User: A lone tyrosine is the only aromatic residue at a site formed by helices and a strand on my target, a RelE/ParE family toxin from a Sphingobacteriaceae type II toxin-antitoxin system.

The target: MAKRLVISKKAYTDIDKIVEFNNYRNKSKTYSEKFIKNLQKQLTLLVKHPLIGKHTDMPDTLLLVWDNYYIFYIDNEDTIEIRSIYHQRENVPFK

The starting 65-residue minibinder: PLNVMIFEDDGEVQVWVQDEEGNMEGAALPESKKDEVLEFFSNPDRTIEEAAAFFEEHADIIIEF

Backbone model:
């Protein structure tokens, strides 16, 4: 029986922005392709170990610090929902 | 036809599919299912609906967008 990893519309947009920013900055798709592969791997590990994140001031929202990114997610019994992804140098509400 | 990306890492097979309309599905499957994945996607006429059904049957983790 499969577990679900749900990428919210906000998180999808966050990922798209990260990819576009790095493609522009690096003038290459190489970093973004590696980023997507490693992000997918990290998110599937998060499904297997949902309690590795830290509690935040937001209700029911957990934070995973991975690489240079903050990943905000919700752990629902059989579903992990990724709510947003920010680069550590961005101004985020909970840092 | 589907754009299919298959990655192997640490005992897992990770699959990402996107059709021409931009619809996407993803999954993580046990490495023991690698040959089934490769055989399934060797058919160039696979649809994203067929991929989603395959993932429901075989995957440990389904990634929804």
């Amino acid at each position: 029986m499969a577990k679900r990893l749900v990428i919210s519309k906000k998180a999808y947009t966050d990922i798209d922005k990260i990819v576009e920013f790095n493609n522009y900055r690096n003038k290459s798709k190489t970093y973004s392709e590696k980023f997507i592969k490693n992000l997918q791997k990290q998110l599937t590990l998060l499904v297997k170990h949902p309690l590795i994140g830290k509690h935040t001031d937001m209700p029911d929202t957990l934070l995973l610090v991975w690489d240079n990114y903050y990943i905000f997610y919700i752990d629902n019994e059989d579903t992990i929902e990724i709510r947003s992804i920010y680069h550590q140098r961005e101004n985020v509400p909970f840092k | 036809p589907l754009n299919v990306m298959i990655f192997e890492d640490d005992g897992e097979v990770q699959v990402w599919v996107q059709d021409e309309e931009g619809n996407m599905e993803g999954a993580a499957l046990p490495e023991s299912k690698k040959d089934e994945v490769l055989e399934f996607f060797s058919n160039p006429d696979r649809t994203i609906e067929e991929a989603a059904a395959f993932f429901e049957e075989h995957a440990d983790i389904i990634i929804e967008f």

Expert: The structures and binding effects that follow, however believable, are computed rather than measured.

User: The binder's Glu12, on strand 2, forms a salt bridge with target Lys48. How would Glu12Leu change engagement?

Expert: It greatly strengthens predicted engagement, and this variant becomes the parent sequence. Leucine lies against Lys48, whose charge now pairs with binder Asp10. A nonpolar side chain probably suits the lysine's hydrocarbon stem, though neighbouring contacts also shift.

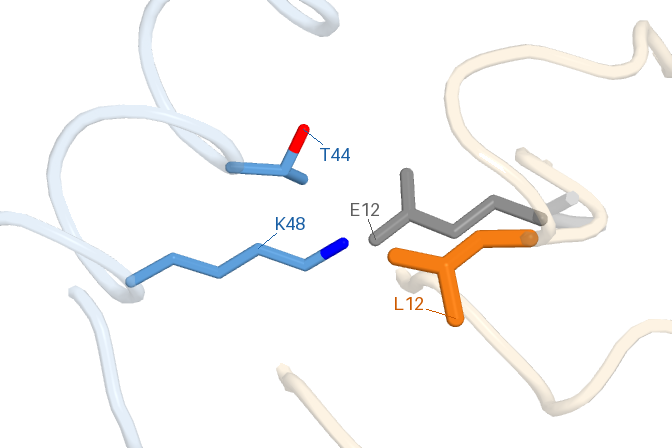
Glu12Leu beside target Thr44 and Lys48, with the old side chain gray, the new one orange and target residues blue. Each close-up shows one of several predicted models, with close polar atoms joined by dashes; the text counts only contacts that most of the models share.

User: Binder Asp60, on strand 4, pairs backbones with target Lys3. Would Asp60Met make a poorer binder?

Expert: Yes, a much poorer one in the prediction. The backbone bond survives, and the contacts don't explain the drop.

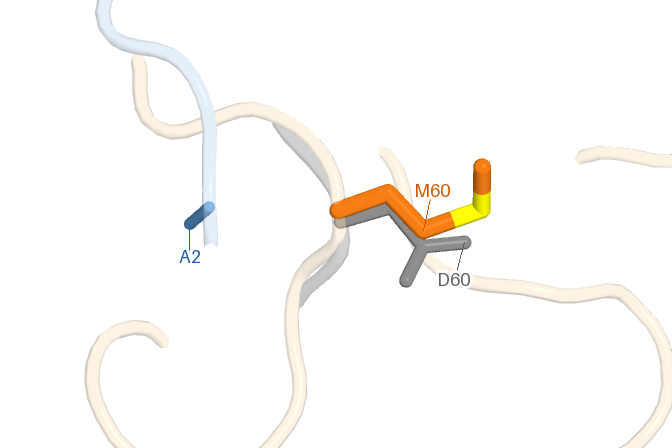
Asp60Met near target Ala2.

User: Binder Met5, on strand 1, touches target Ile36. Which way does Met5Glu shift affinity?

Expert: Downward, as modelled. Glutamate forms a salt bridge with target Lys37 but leaves Ile36, suggesting that the charge pair cannot replace hydrophobic contact.

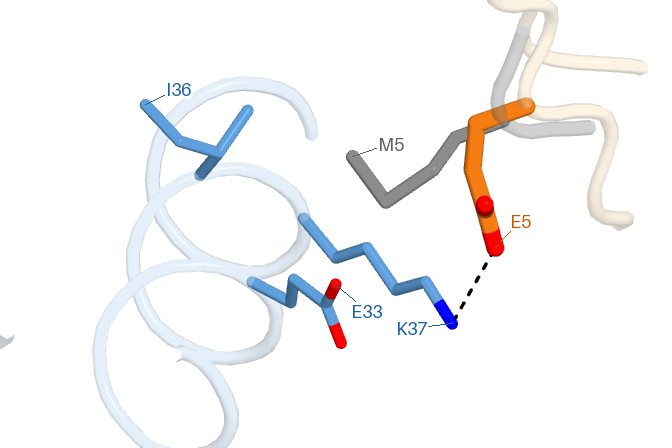
Met5Glu with target Glu33, Ile36 and Lys37.

User: Is Leu12Gln, at the binder leucine resting on target Lys48, likely to hurt the interaction?

Expert: Yes, it is predicted to hurt badly, and no reliable bound arrangement emerges. With glutamate and glutamine both trailing leucine, this position seems to prefer a nonpolar residue.

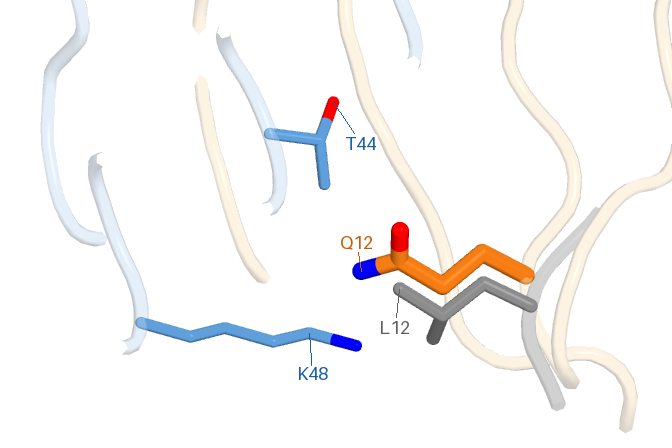
Leu12Gln near target Thr44 and Lys48.

User: Binder Ile61, on strand 4, sits against target Thr44 and Val47. What does Ile61Val do to affinity?

Expert: It sharply reduces computed affinity and leaves the binder's placement uncertain. Valine is only one carbon smaller, so the fit here may be tight.

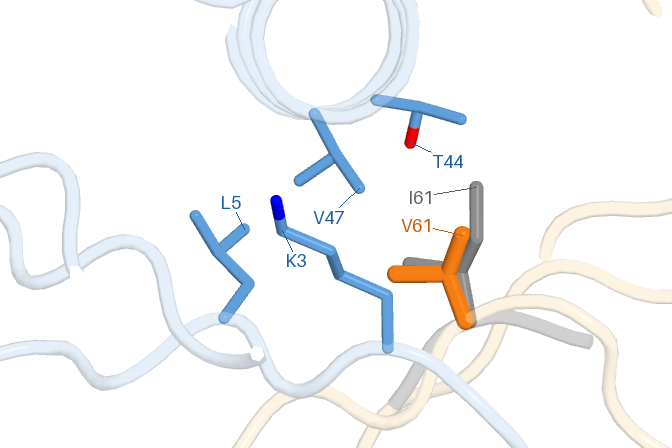
Ile61Val among target Lys3, Leu5, Thr44 and Val47.

User: Asp10, in a binder loop, holds target Lys48 through a salt bridge and a backbone hydrogen bond. How would Asp10Thr change engagement?

Expert: It greatly weakens modelled engagement, with no dependable complex to inspect. Losing the negative charge beside Lys48 is a plausible cause.

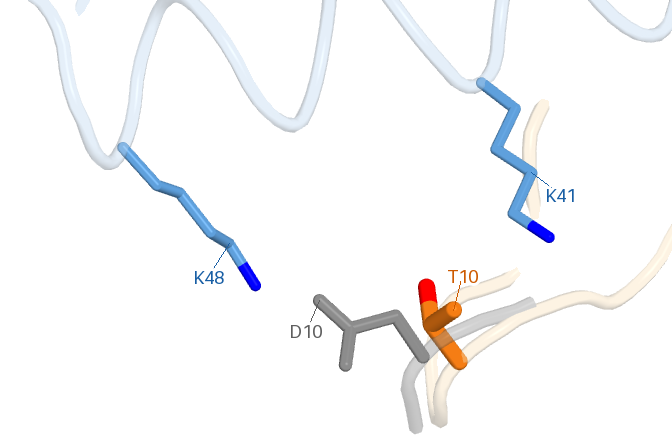
Asp10Thr with target Lys41 and Lys48.

User: Suppose Asp60Gln were present, where the binder's backbone meets target Lys3. Would binding be poorer?

Expert: No, it is expected to be about as good, and the parent sequence keeps aspartate. The backbone bond persists, and the charge appears dispensable.

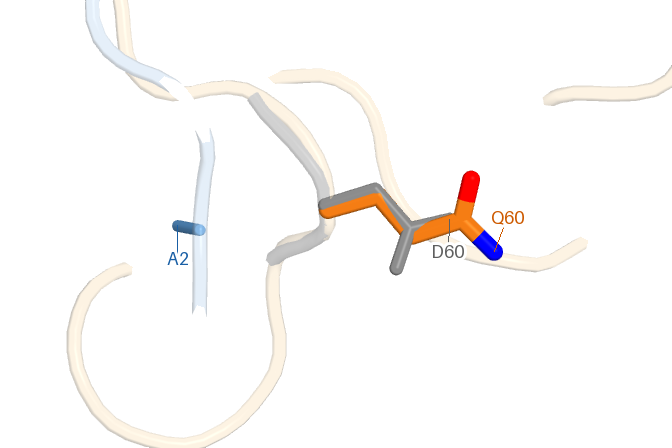
Asp60Gln beside target Ala2.

User: Binder Gln14, on strand 2, hydrogen-bonds to target Gln40 and Thr44. Predict how Gln14Arg shifts affinity.

Expert: Steeply downward, by prediction. Arginine keeps the Thr44 bond and leans on target Gln40 and Lys41, but the Gln40 bond goes, and binder Phe7 loses touch with both residues. The longer, positive side chain may crowd this lysine-rich helix.

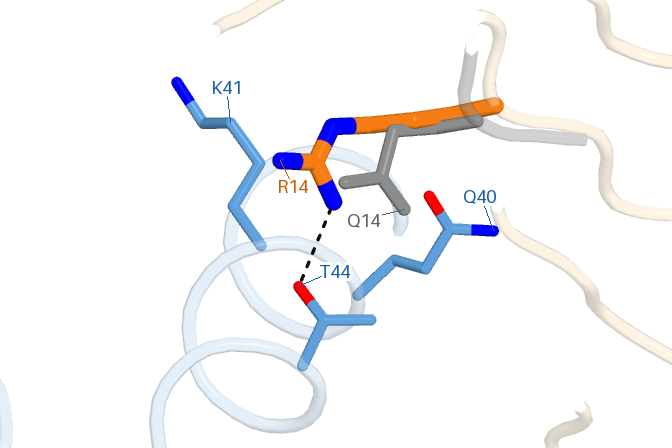
Gln14Arg with target Gln40, Lys41 and Thr44.

User: Is Ile61Gly, at the binder position facing target Thr44 and Val47, likely to hurt?

Expert: Yes, the predicted harm is large, and the binder cannot be placed with confidence. As with valine, lost packing probably matters, and glycine may also loosen the strand.

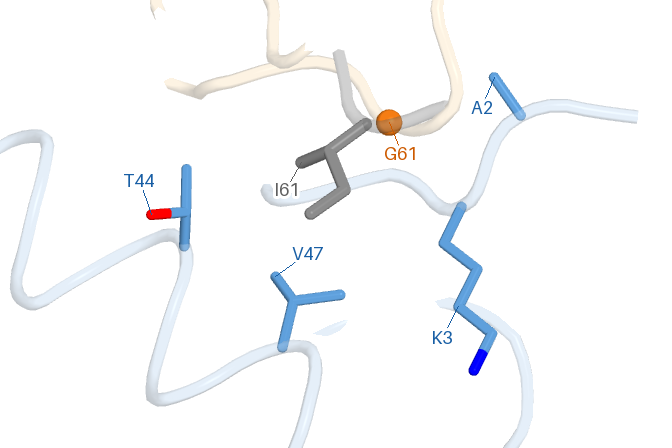
Ile61Gly laid onto the parent sequence's pose, near target Ala2, Lys3, Thr44 and Val47.

User: Binder Glu56, on helix 2, makes a salt bridge with target Arg4. What does Glu56Ile do to affinity?

Expert: It cuts expected affinity severely. The docking is too uncertain to read, but isoleucine cannot pair with arginine's charge, which may explain the loss.

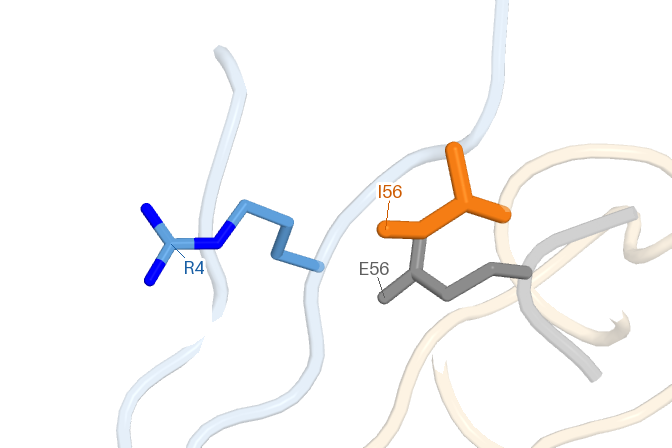
Glu56Ile beside target Arg4.

User: Binder Ile62, on strand 4, touches target Ala2 and pairs backbones with Lys3 and Leu5. How would Ile62Glu change engagement?

Expert: Computed engagement is far weaker, without a trustworthy binding mode. Glutamate is less hydrophobic and less inclined to form strands, so it may unsettle the pairing.

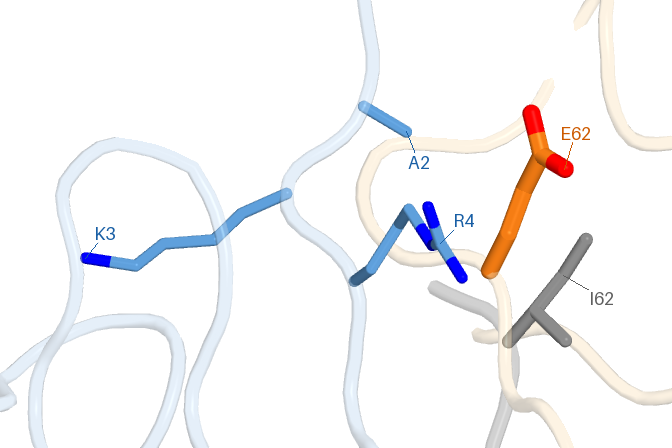
Ile62Glu alongside target Ala2, Lys3 and Arg4.

User: Binder Phe7, on strand 1, covers target Lys37, Gln40 and Lys41. Would Phe7Asp make a poorer binder?

Expert: Yes, a poorer one, as predicted. Aspartate touches both lysines and forms a salt bridge with Lys41, but loses Gln40. As at binder position 5, covering the helix seems worth more than adding a charge pair.

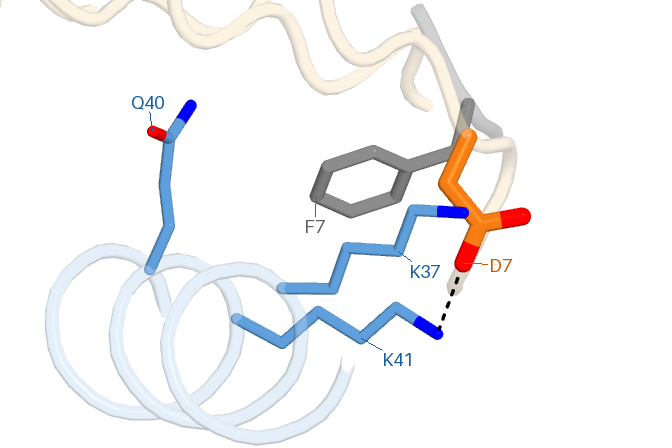
Phe7Asp facing target Lys37, Gln40 and Lys41.

User: Which way does Phe7Trp, replacing that same ring over those target residues, shift affinity?

Expert: Upward; predicted affinity rises, and the mutation joins Leu12 in the parent sequence. Tryptophan rests on target Lys37 and Gln40, while Lys41 pairs with binder Asp9. That bridge also appears in losing variants, so the broader ring is the likelier cause.

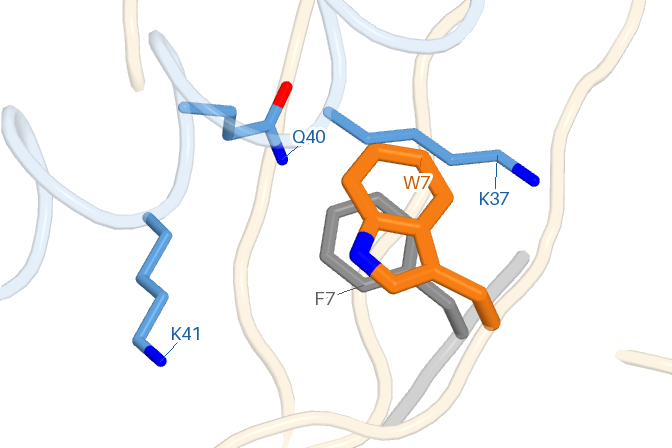
Phe7Trp facing target Lys37, Gln40 and Lys41.

User: The binder's C-terminal Phe65 contacts target Ile7 and Tyr12. Is Phe65Tyr likely to hurt?

Expert: No, it is predicted to help, and it too enters the parent sequence. Tyrosine keeps both contacts, reaches target Ile15 and hydrogen-bonds to Gln40. Its hydroxyl presumably adds a polar anchor without sacrificing aromatic packing.

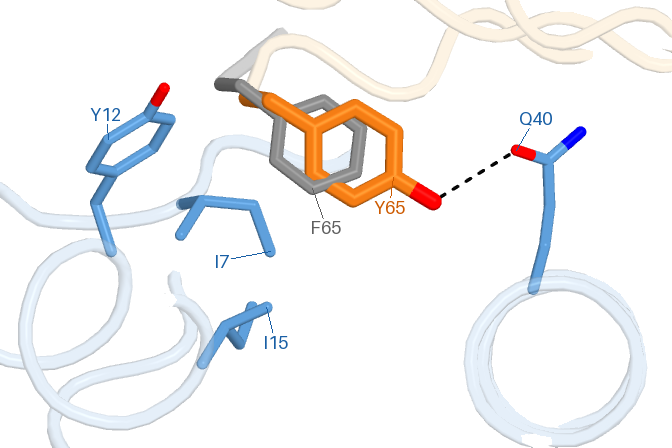
Phe65Tyr among target Ile7, Tyr12, Ile15 and Gln40.

User: Binder Glu64, on strand 4, forms a salt bridge with target Arg4, touches Val6 and pairs backbones with Leu5 and Ile7. What does Glu64Trp do to affinity?

Expert: It greatly reduces modelled affinity. Tryptophan keeps the backbone bonds and lies against Arg4 and Val6, but the salt bridge is gone. Together with Glu56Ile, this suggests that Arg4 needs acidic partners.

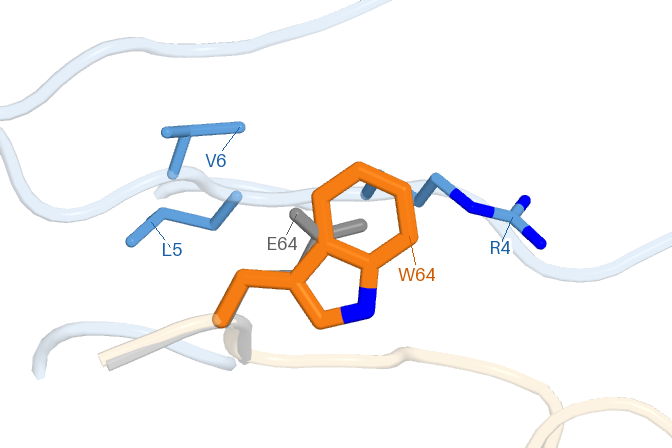
Glu64Trp alongside target Arg4, Leu5 and Val6.

User: Binder Asp60 still pairs backbones with target Lys3. How would Asp60Met change engagement in the current parent sequence?

Expert: It leaves predicted engagement about unchanged, so aspartate stays. The backbone bond again remains. The earlier penalty may depend on the surrounding sequence, but the contacts don't show why.

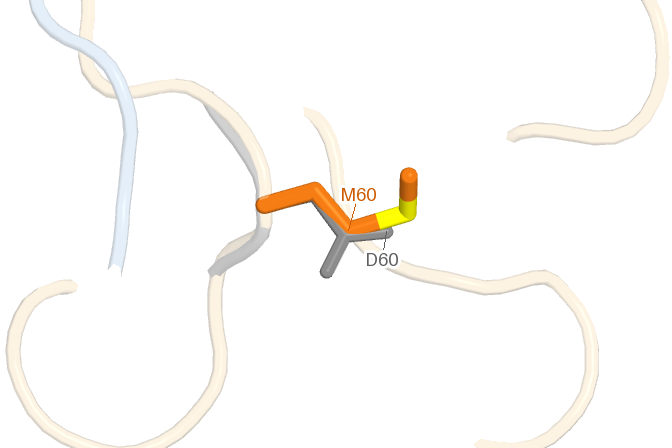
Asp60Met, with no target residue close enough to draw.

User: Which design comes out best overall?

Expert: The one carrying Glu12Leu, Phe7Trp and Phe65Tyr, which is predicted to bind far better than the starting design and has a confidently modelled interface.

Its sequence: PLNVMIWEDDGLVQVWVQDEEGNMEGAALPESKKDEVLEFFSNPDRTIEEAAAFFEEHADIIIEY

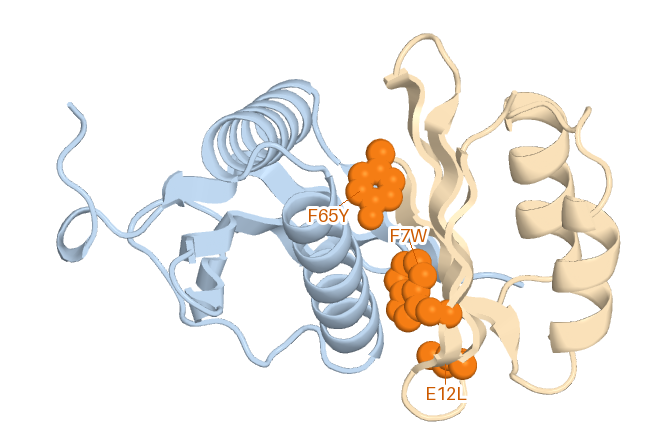
The final complex, with the target pale blue, the binder pale orange and the side chains changed from the start as orange spheres.

User: What does this target want from a binder?

Expert: The predictions favor a binder strand whose backbone, at positions 60, 62 and 64, pairs with target Lys3, Leu5 and Ile7. They favor isoleucine at binder positions 61 and 62 for packing, and acidic residues at 56 and 64 for target Arg4.

Over the target's helices, they favor broad or hydrophobic binder side chains: Met5 on target Ile36, Trp7 on Lys37 and Gln40, and Tyr65 against Tyr12 and Ile15. Target Gln40 also takes hydrogen bonds from binder Gln14 and Tyr65. Binder Leu12 and Asp10 beat the alternatives tried, although their contacts with target Lys48 are absent from the final model.

They disfavor shrinking binder position 61, putting acids at 5, 7 or 62, placing arginine at 14, or removing the acids at 10, 56 or 64. Although the site is rich in lysines, trading existing packing for a new salt bridge lowers predicted binding.